# Nanobody substitutions against ribosomal protein L30

The target is bacterial 50S ribosomal protein L30: MTKTTTGKGMGKMVRVTQVRSAIGGTTRQRESLRGLGLRRIGASAIVQDNPANRGLIRRVQHLLAVEE

The starting nanobody, numbered sequentially along its chain, is: QVQLVESGGGSVQAGGSLRLSCAASGSTSSIVAMGWFRQAPGKEREGVAALNVGSGNTYYANSVKGRFTVSLDNAKNTVYLQMNSLKPEDTALYYCAAFVTSYYSSPGVSFLDYWGQGTQVTVSA

In silico complex, binder last:
Amino acid sequence: MTKTTTGKGMGKMVRVTQVRSAIGGTTRQRESLRGLGLRRIGASAIVQDNPANRGLIRRVQHLLAVEE
Amino acid sequence: QVQLVESGGGSVQAGGSLRLSCAASGSTSSIVAMGWFRQAPGKEREGVAALNVGSGNTYYANSVKGRFTVSLDNAKNTVYLQMNSLKPEDTALYYCAAFVTSYYSSPGVSFLDYWGQGTQVTVSA
């Protein structure tokens, strides 16, 4: 069985983990984490690879570990 | 280590329903998402539905939206796939997957996937 690179079905998904604190960050950064479903260090989620989620990831990329 | 046990597959006529179950055991606190995938003969495996454990957010393939529902019973560490209005094209081997992230491991984050053995769903016209 091979992994699909096209992400058929649900489409391509991205795995994100919050690895740094949002303390001292901006409201926009905290909202971006909330949009990704991340609430604290160690939280993880899968999200769809679309422009909206990529924007969220970019805004808090310094707080995340990202697996594509 | 996570072990996944699938059940609930079988044969039904088009228009029928089935409910798949996937019980997780082992180091289940590290599971961040669970999902269902399927592979029909001659086709590539495709993602059918997934659920984030923390947020409860769900995702579905367009081909199953409105017909399938993924849900989680946290107390039992069991994910379900309710499949309604089944069509012959839903015939496939259905796999459960658990997506694990370990923040504890050096160097920082480990991304691991665990898979069940699969359960057959056959939908006759």

All structures and binding effects here are computed estimates that only experiments could confirm.

## G54H/F99N

The binder's G54, in CDR2, has no steady contact, while F99, in CDR3, rests against target R15. What happens with histidine and asparagine in their places?

Predicted binding is far weaker than for the starting design, our baseline. No reliable pose emerges. Losing a ring beside arginine could matter, as could losing glycine's flexibility.

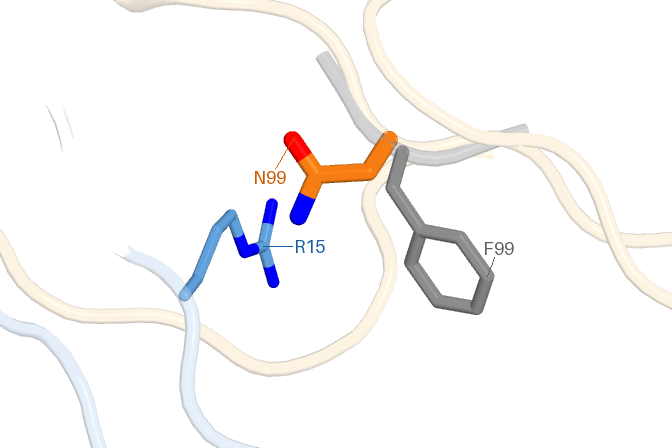
F99N overlaid on the baseline pose near target R15, with the old side chain gray, the new one orange and target residues blue. Only one of the repeated predictions is pictured each time, with dashes for its possible hydrogen bonds; the description keeps to bonds found in a majority of the models.

## V32S/G54Y/T101L/F111K

V32 in CDR1 touches target S44. In CDR3, T101 touches target T17 and S44, and F111 meets R15, A65, V66 and E67. Can these change along with G54?

The mutant comes out far behind in the prediction. Its placement is uncertain, so the contacts cannot single out a cause.

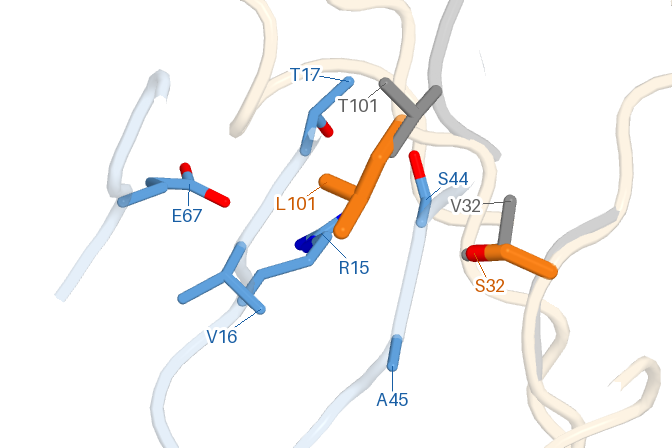
T101L and V32S overlaid on the baseline pose, with target R15, T17, S44 and E67.

## T101G/Y103W

Near T101, CDR3's Y103 lies against target V19, I41 and G42 and hydrogen-bonds to the V19 backbone. Does a larger ring make up for removing the threonine side chain?

The pair is computed to be unfavorable. W103 keeps those neighbors and adds T17 but loses the hydrogen bond, while G101 holds nothing. The binder's F99 and V100 also let go of target R15, suggesting a loosened loop.

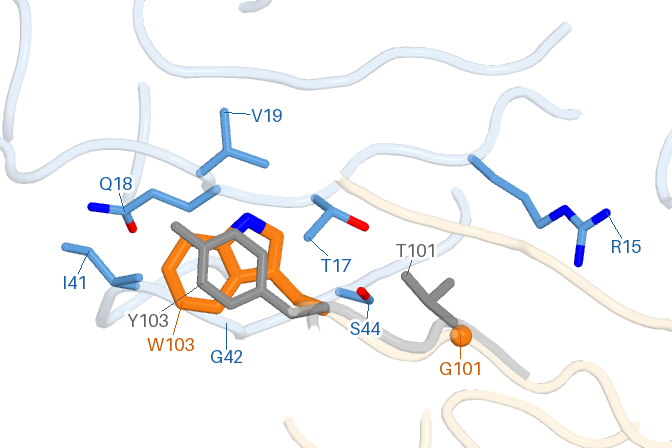
Y103W and T101G with target R15, T17, V19, I41, G42 and S44.

## A50D/Y103R

A50 in CDR2 touches target M10, and Y103 covers V19. How do charges fare here?

Predicted binding is weaker, and the complex is poorly defined. Both target residues are hydrophobic, so the likely cost is drawing charged groups out of water with little compensation.

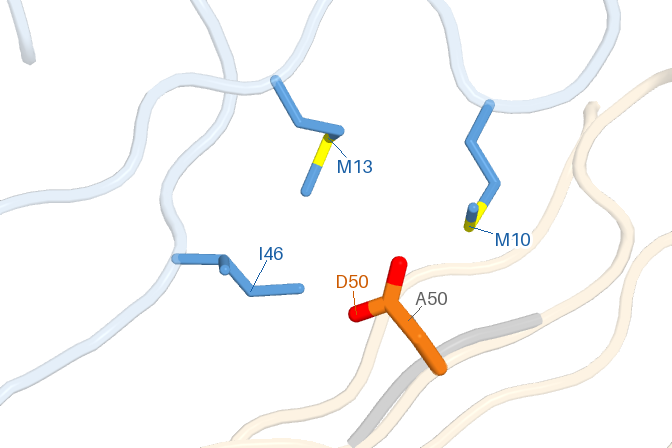
A50D overlaid on the baseline pose, with target M10, M13 and I46.

## A33F/G54N/Y59N/L112W

A33 in CDR1 touches target I46. Y59 in CDR2 meets target M13, I46 and Q48 and hydrogen-bonds to the I46 backbone, while the backbone of CDR3's L112 bonds to target R15. With G54 also changed, what does redistributing bulk do?

It is computed to be strongly unfavorable, with no dependable pose. Crowding by the new rings is one possibility.

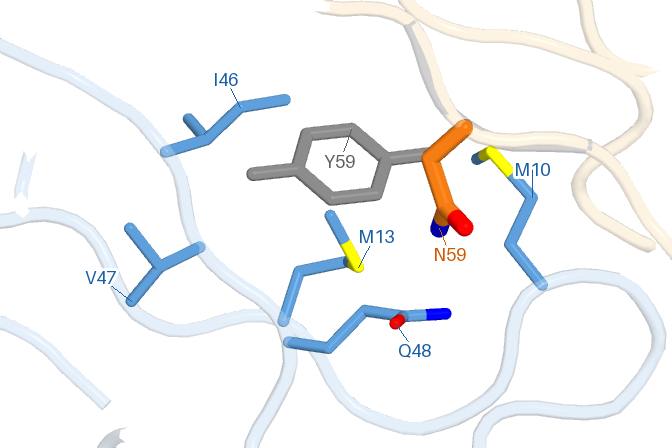
Y59N overlaid on the baseline pose, with target M13, I46 and Q48.

## N52F/V100D

N52 in CDR2 touches target A45 and hydrogen-bonds to the I46 backbone. V100 in CDR3 bonds through its own backbone to target R15. Will a ring and an acid suit these places?

Predicted binding is much weaker, and the binder finds no settled position. Phenylalanine cannot replace an amide's hydrogen bond, and an acid near arginine helps only if it points the right way.

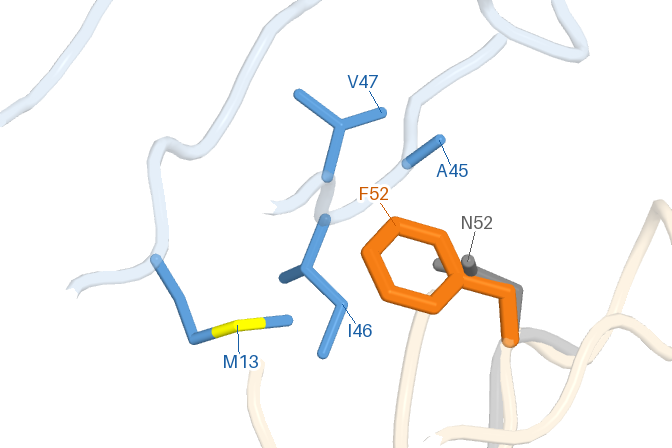
N52F overlaid on the baseline pose, with target A45 and I46.

## N52I/Y59R/T101S/L112Y

N52 and Y59 both bond to the target's I46 backbone, T101 touches T17 and S44, and L112 bonds to R15. Can the interface absorb changes to all of them?

This mutant falls far behind in the prediction, without a trustworthy pose. Isoleucine, like phenylalanine, lacks N52's polar group, though the other substitutions may contribute.

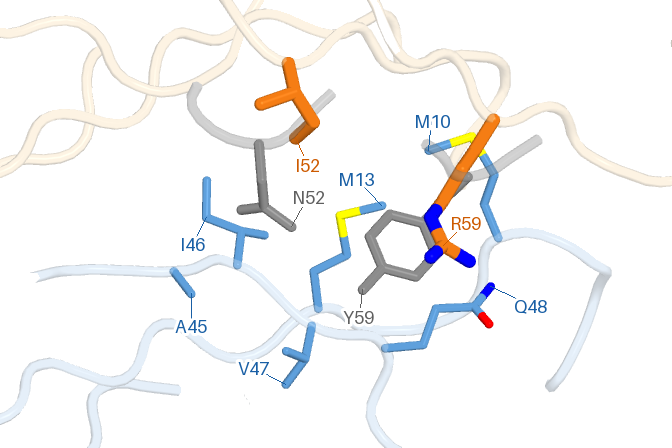
Y59R and N52I with target M13, A45, I46 and Q48.

## Y59H/T101I

Y59 spans target M13, I46 and Q48, and T101 sits by T17 and S44. Is it enough to keep a ring at one and a branched side chain at the other?

The computed effect is strongly unfavorable. No clear binding mode remains to explain it, but histidine has a shorter reach and isoleucine lacks threonine's hydroxyl.

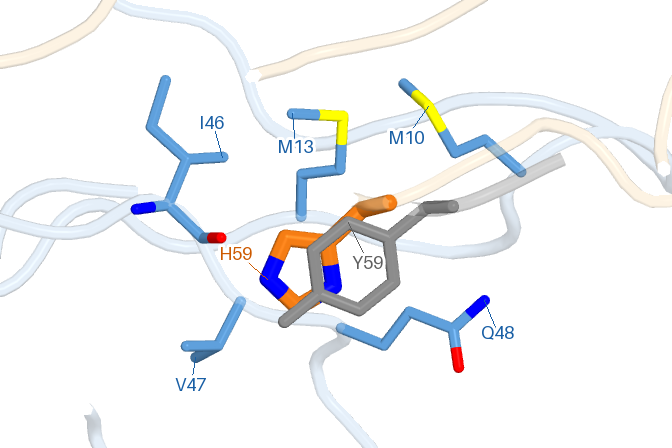
Y59H with target M13, I46 and Q48.

## A33S/S55G/T101L/Y103G

A33 touches target I46, CDR2's S55 has no steady partner, and T101 and Y103 cover the patch around target T17 and V19. What if leucine arrives as the tyrosine goes?

Predicted binding is weaker. S33 keeps I46, but L101 only grazes G42 and S44, and neither glycine makes steady contact. The pose shifts, adding a bond from the binder's G54 to target R39 while V100 and L112 lose theirs to R15. The CDR2 gain apparently cannot repay the CDR3 losses.

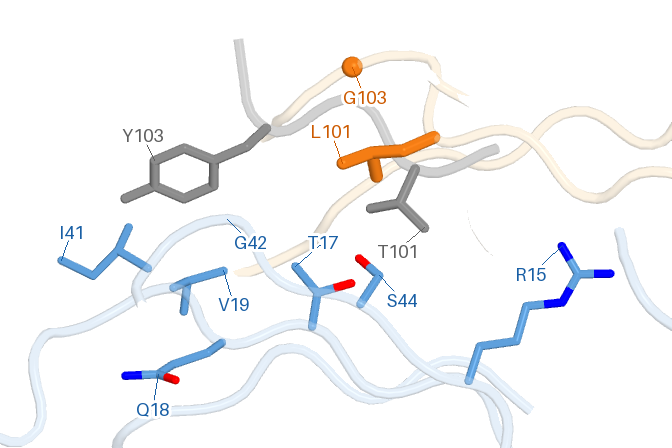
T101L and Y103G with target T17, V19, G42 and S44.

## F99E/T101H

F99 leans on target R15, and T101 on T17 and S44. Could glutamate pair with that arginine while histidine fills the neighboring space?

The mutant comes out well behind in the prediction, with a large loss and no reliable placement. No salt bridge can be established, and histidine may fit poorly in threonine's space.

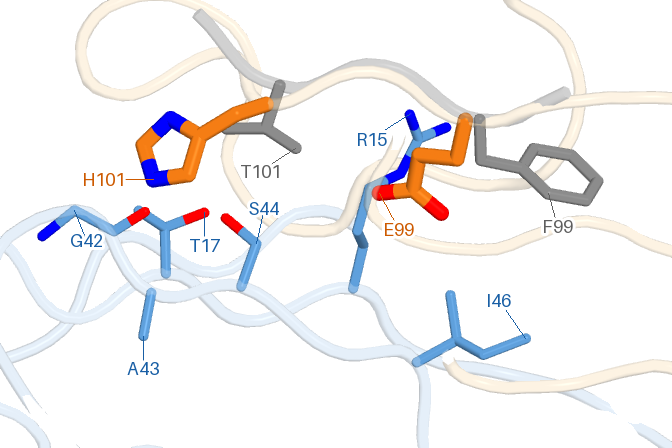
T101H and F99E overlaid on the baseline pose, with target R15, T17 and S44.

## S106P/F111K

S106 in CDR3 has no steady contact, whereas F111 lies against target R15, A65, V66 and E67. What do proline and lysine do to the loop?

Predicted binding is stronger, and this mutant becomes the baseline. Neither new residue holds the target, but the pose shifts. The binder's T101 now hydrogen-bonds to target T17 and E67, and the S102 backbone to E67, while Y103 loses its bond to V19.

The benefit seems indirect, perhaps from proline restricting the loop as the phenyl ring vacates E67. F111K also appeared in an unfavorable mutant, so neither substitution can claim sole credit.

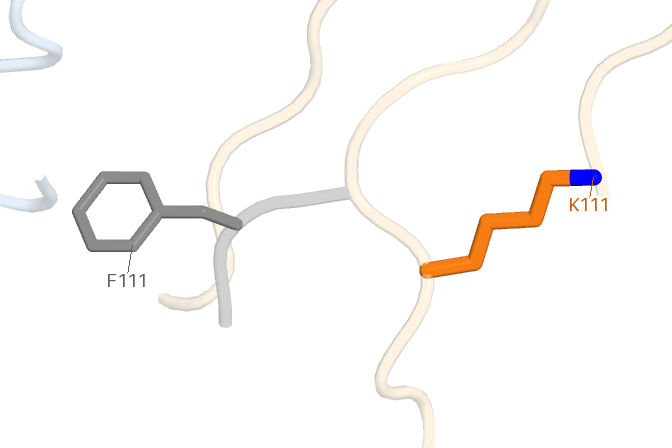
F111K with the old binder overlaid on the mutant's pose, and no target residue near enough to draw.

## A50Q/L112Q

In this baseline, A50 touches target M10, and L112 both touches R15 and bonds to it through the backbone. How does glutamine do at each?

The pair comes out behind in the prediction and is not kept. Q50 retains M10, but Q112 leaves the target. The binder's V32 gains I46 and Y103 gains A65, yet the bonds from Y59 to I46 and from the S102 backbone to E67 disappear. Those losses may outweigh the added contact.

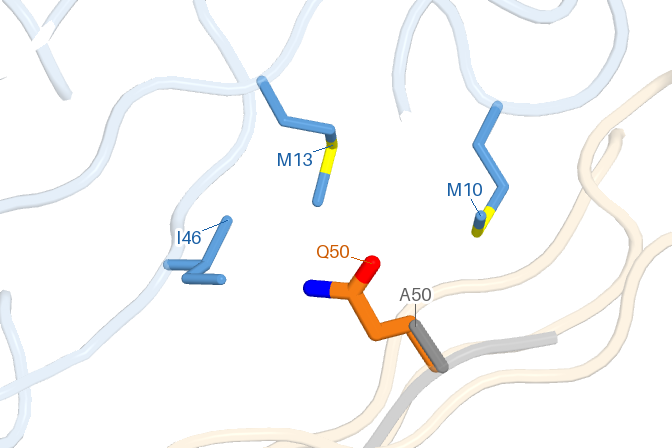
A50Q with target M10, M13 and I46.

## T101D/S102H

T101 hydrogen-bonds to target T17 and E67, and S102 bonds to E67 through both backbone and side chain. Can other polar residues do this job?

The change is computed to be unfavorable. Both new residues merely brush the target, and the binder's Y104 loses its bond to the G42 backbone. Small hydroxyls probably suit E67 because they donate hydrogen bonds, whereas aspartate brings a like charge and histidine a different geometry.

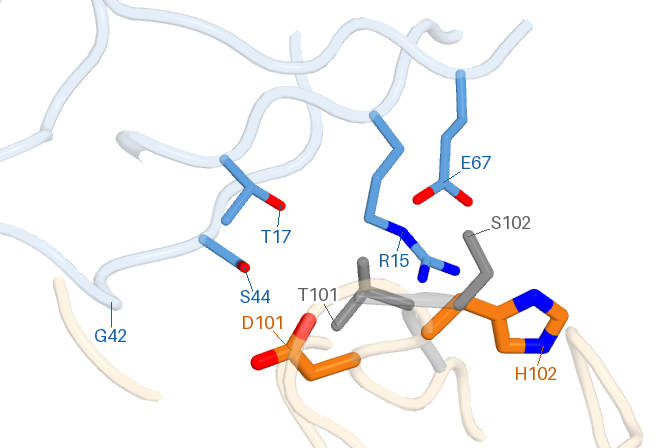
T101D and S102H with target R15, T17, S44 and E67.

## A33W/G54D/F99Y/Y103M

A33 touches target I46, G54 grazes R39, F99 now meets M1, and Y103 covers T17 and V19. What comes of larger residues at the first three and a flexible chain at the last?

Predicted binding is far weaker, and the pose is unresolved. Tryptophan may overfill the space beside I46, as phenylalanine might have, but neither was tested alone.

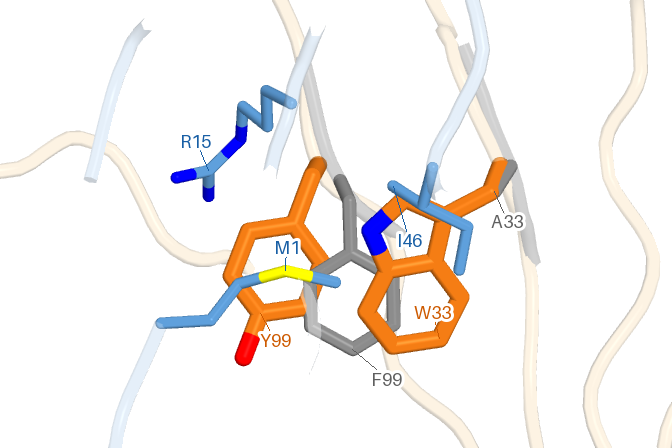
F99Y and A33W overlaid on the baseline pose, with target M1, R15 and I46.

## Y103G/D113Q

Y103 rests on target T17 and V19, and CDR3's D113 forms a salt bridge with R15. Can the binder spare that ring and that charge?

Their removal is computed to be strongly unfavorable, leaving no credible pose. Glycine offers no side chain and glutamine cannot form a salt bridge, so CDR3 plausibly loses its grip at both places.

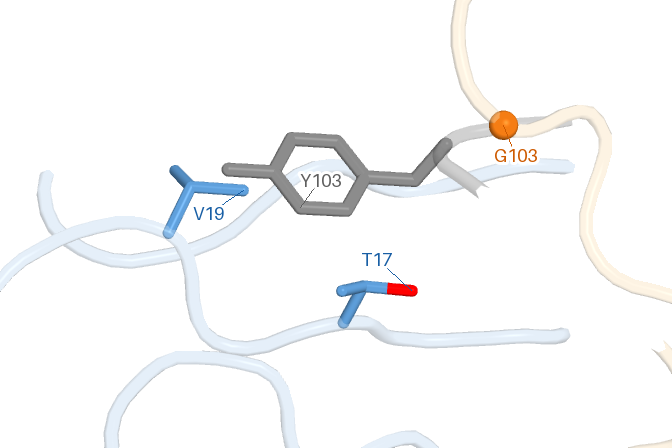
Y103G with target T17 and V19.

## A50Q/Y59S/Y104F/L112Q

A50 touches target M10, and L112 holds R15. Y59 meets M13 and Q48 and bonds to the I46 backbone, while CDR3's Y104 touches G42 and bonds to its backbone. How does the glutamine pair fare when both tyrosines change too?

The mutant comes out ahead in the prediction and is kept. Q50 now touches M10 and I46 and hydrogen-bonds to the I46 backbone. S59 retains only Q48, F104 lies against T17 and G42, and Q112 again has no steady contact. The binder's T101 loses its bond to T17.

Since the glutamines alone were unfavorable, Y59S, Y104F or both make the difference. A plausible reading is that shrinking Y59 lets Q50 take over its hydrogen bond.

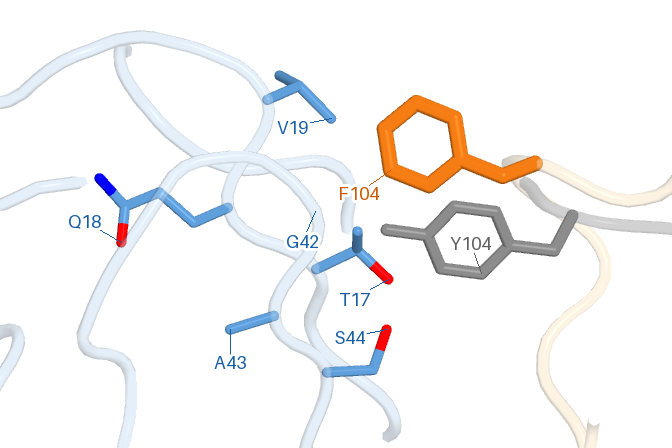
Y104F with target T17, V19 and G42.

## What L30 wants from a binder

The best design carries A50Q/Y59S/Y104F/S106P/F111K/L112Q. Its predicted binding is far stronger than the start's, with moderate confidence in the modelled interface.

Its sequence is: QVQLVESGGGSVQAGGSLRLSCAASGSTSSIVAMGWFRQAPGKEREGVAQLNVGSGNTSYANSVKGRFTVSLDNAKNTVYLQMNSLKPEDTALYYCAAFVTSYFSPPGVSKQDYWGQGTQVTVSA

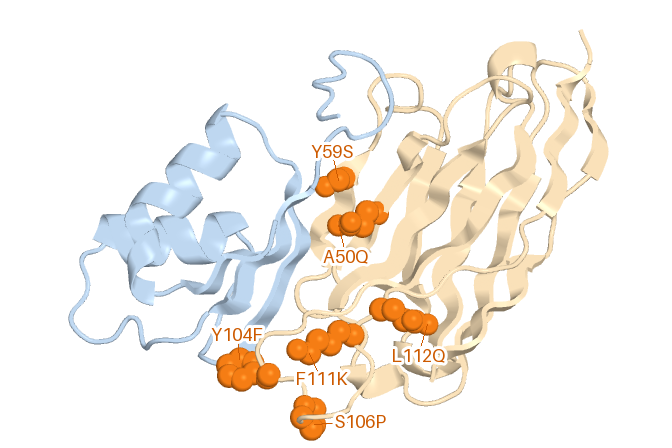
The final complex, with the target pale blue, the binder pale orange and side chains that differ from the start as orange spheres.

The predictions favor a binder that surrounds target I46 with V32, a small A33 and F99, while the amides of Q50 and N52 bond to its backbone. Q50 is favored in company with S59 and F104. Framework residues E46 and G47 hold the target's backbone at G9 and M10.

In CDR3, they favor small hydroxyl residues at 101 and 102 for target E67, and aromatic rings at 103 and 104 over T17, V19 and G42. Target R15 is met by the acid D113 and the V100 backbone. P106 and K111 appear to help indirectly as a pair.

The predictions disfavor mutants with large rings at 33, a charge at 50, hydrophobic residues at 52, or replacements for G54, T101, Y103 or D113. Each of these came with other substitutions, so they are cautions about combinations rather than proven single effects.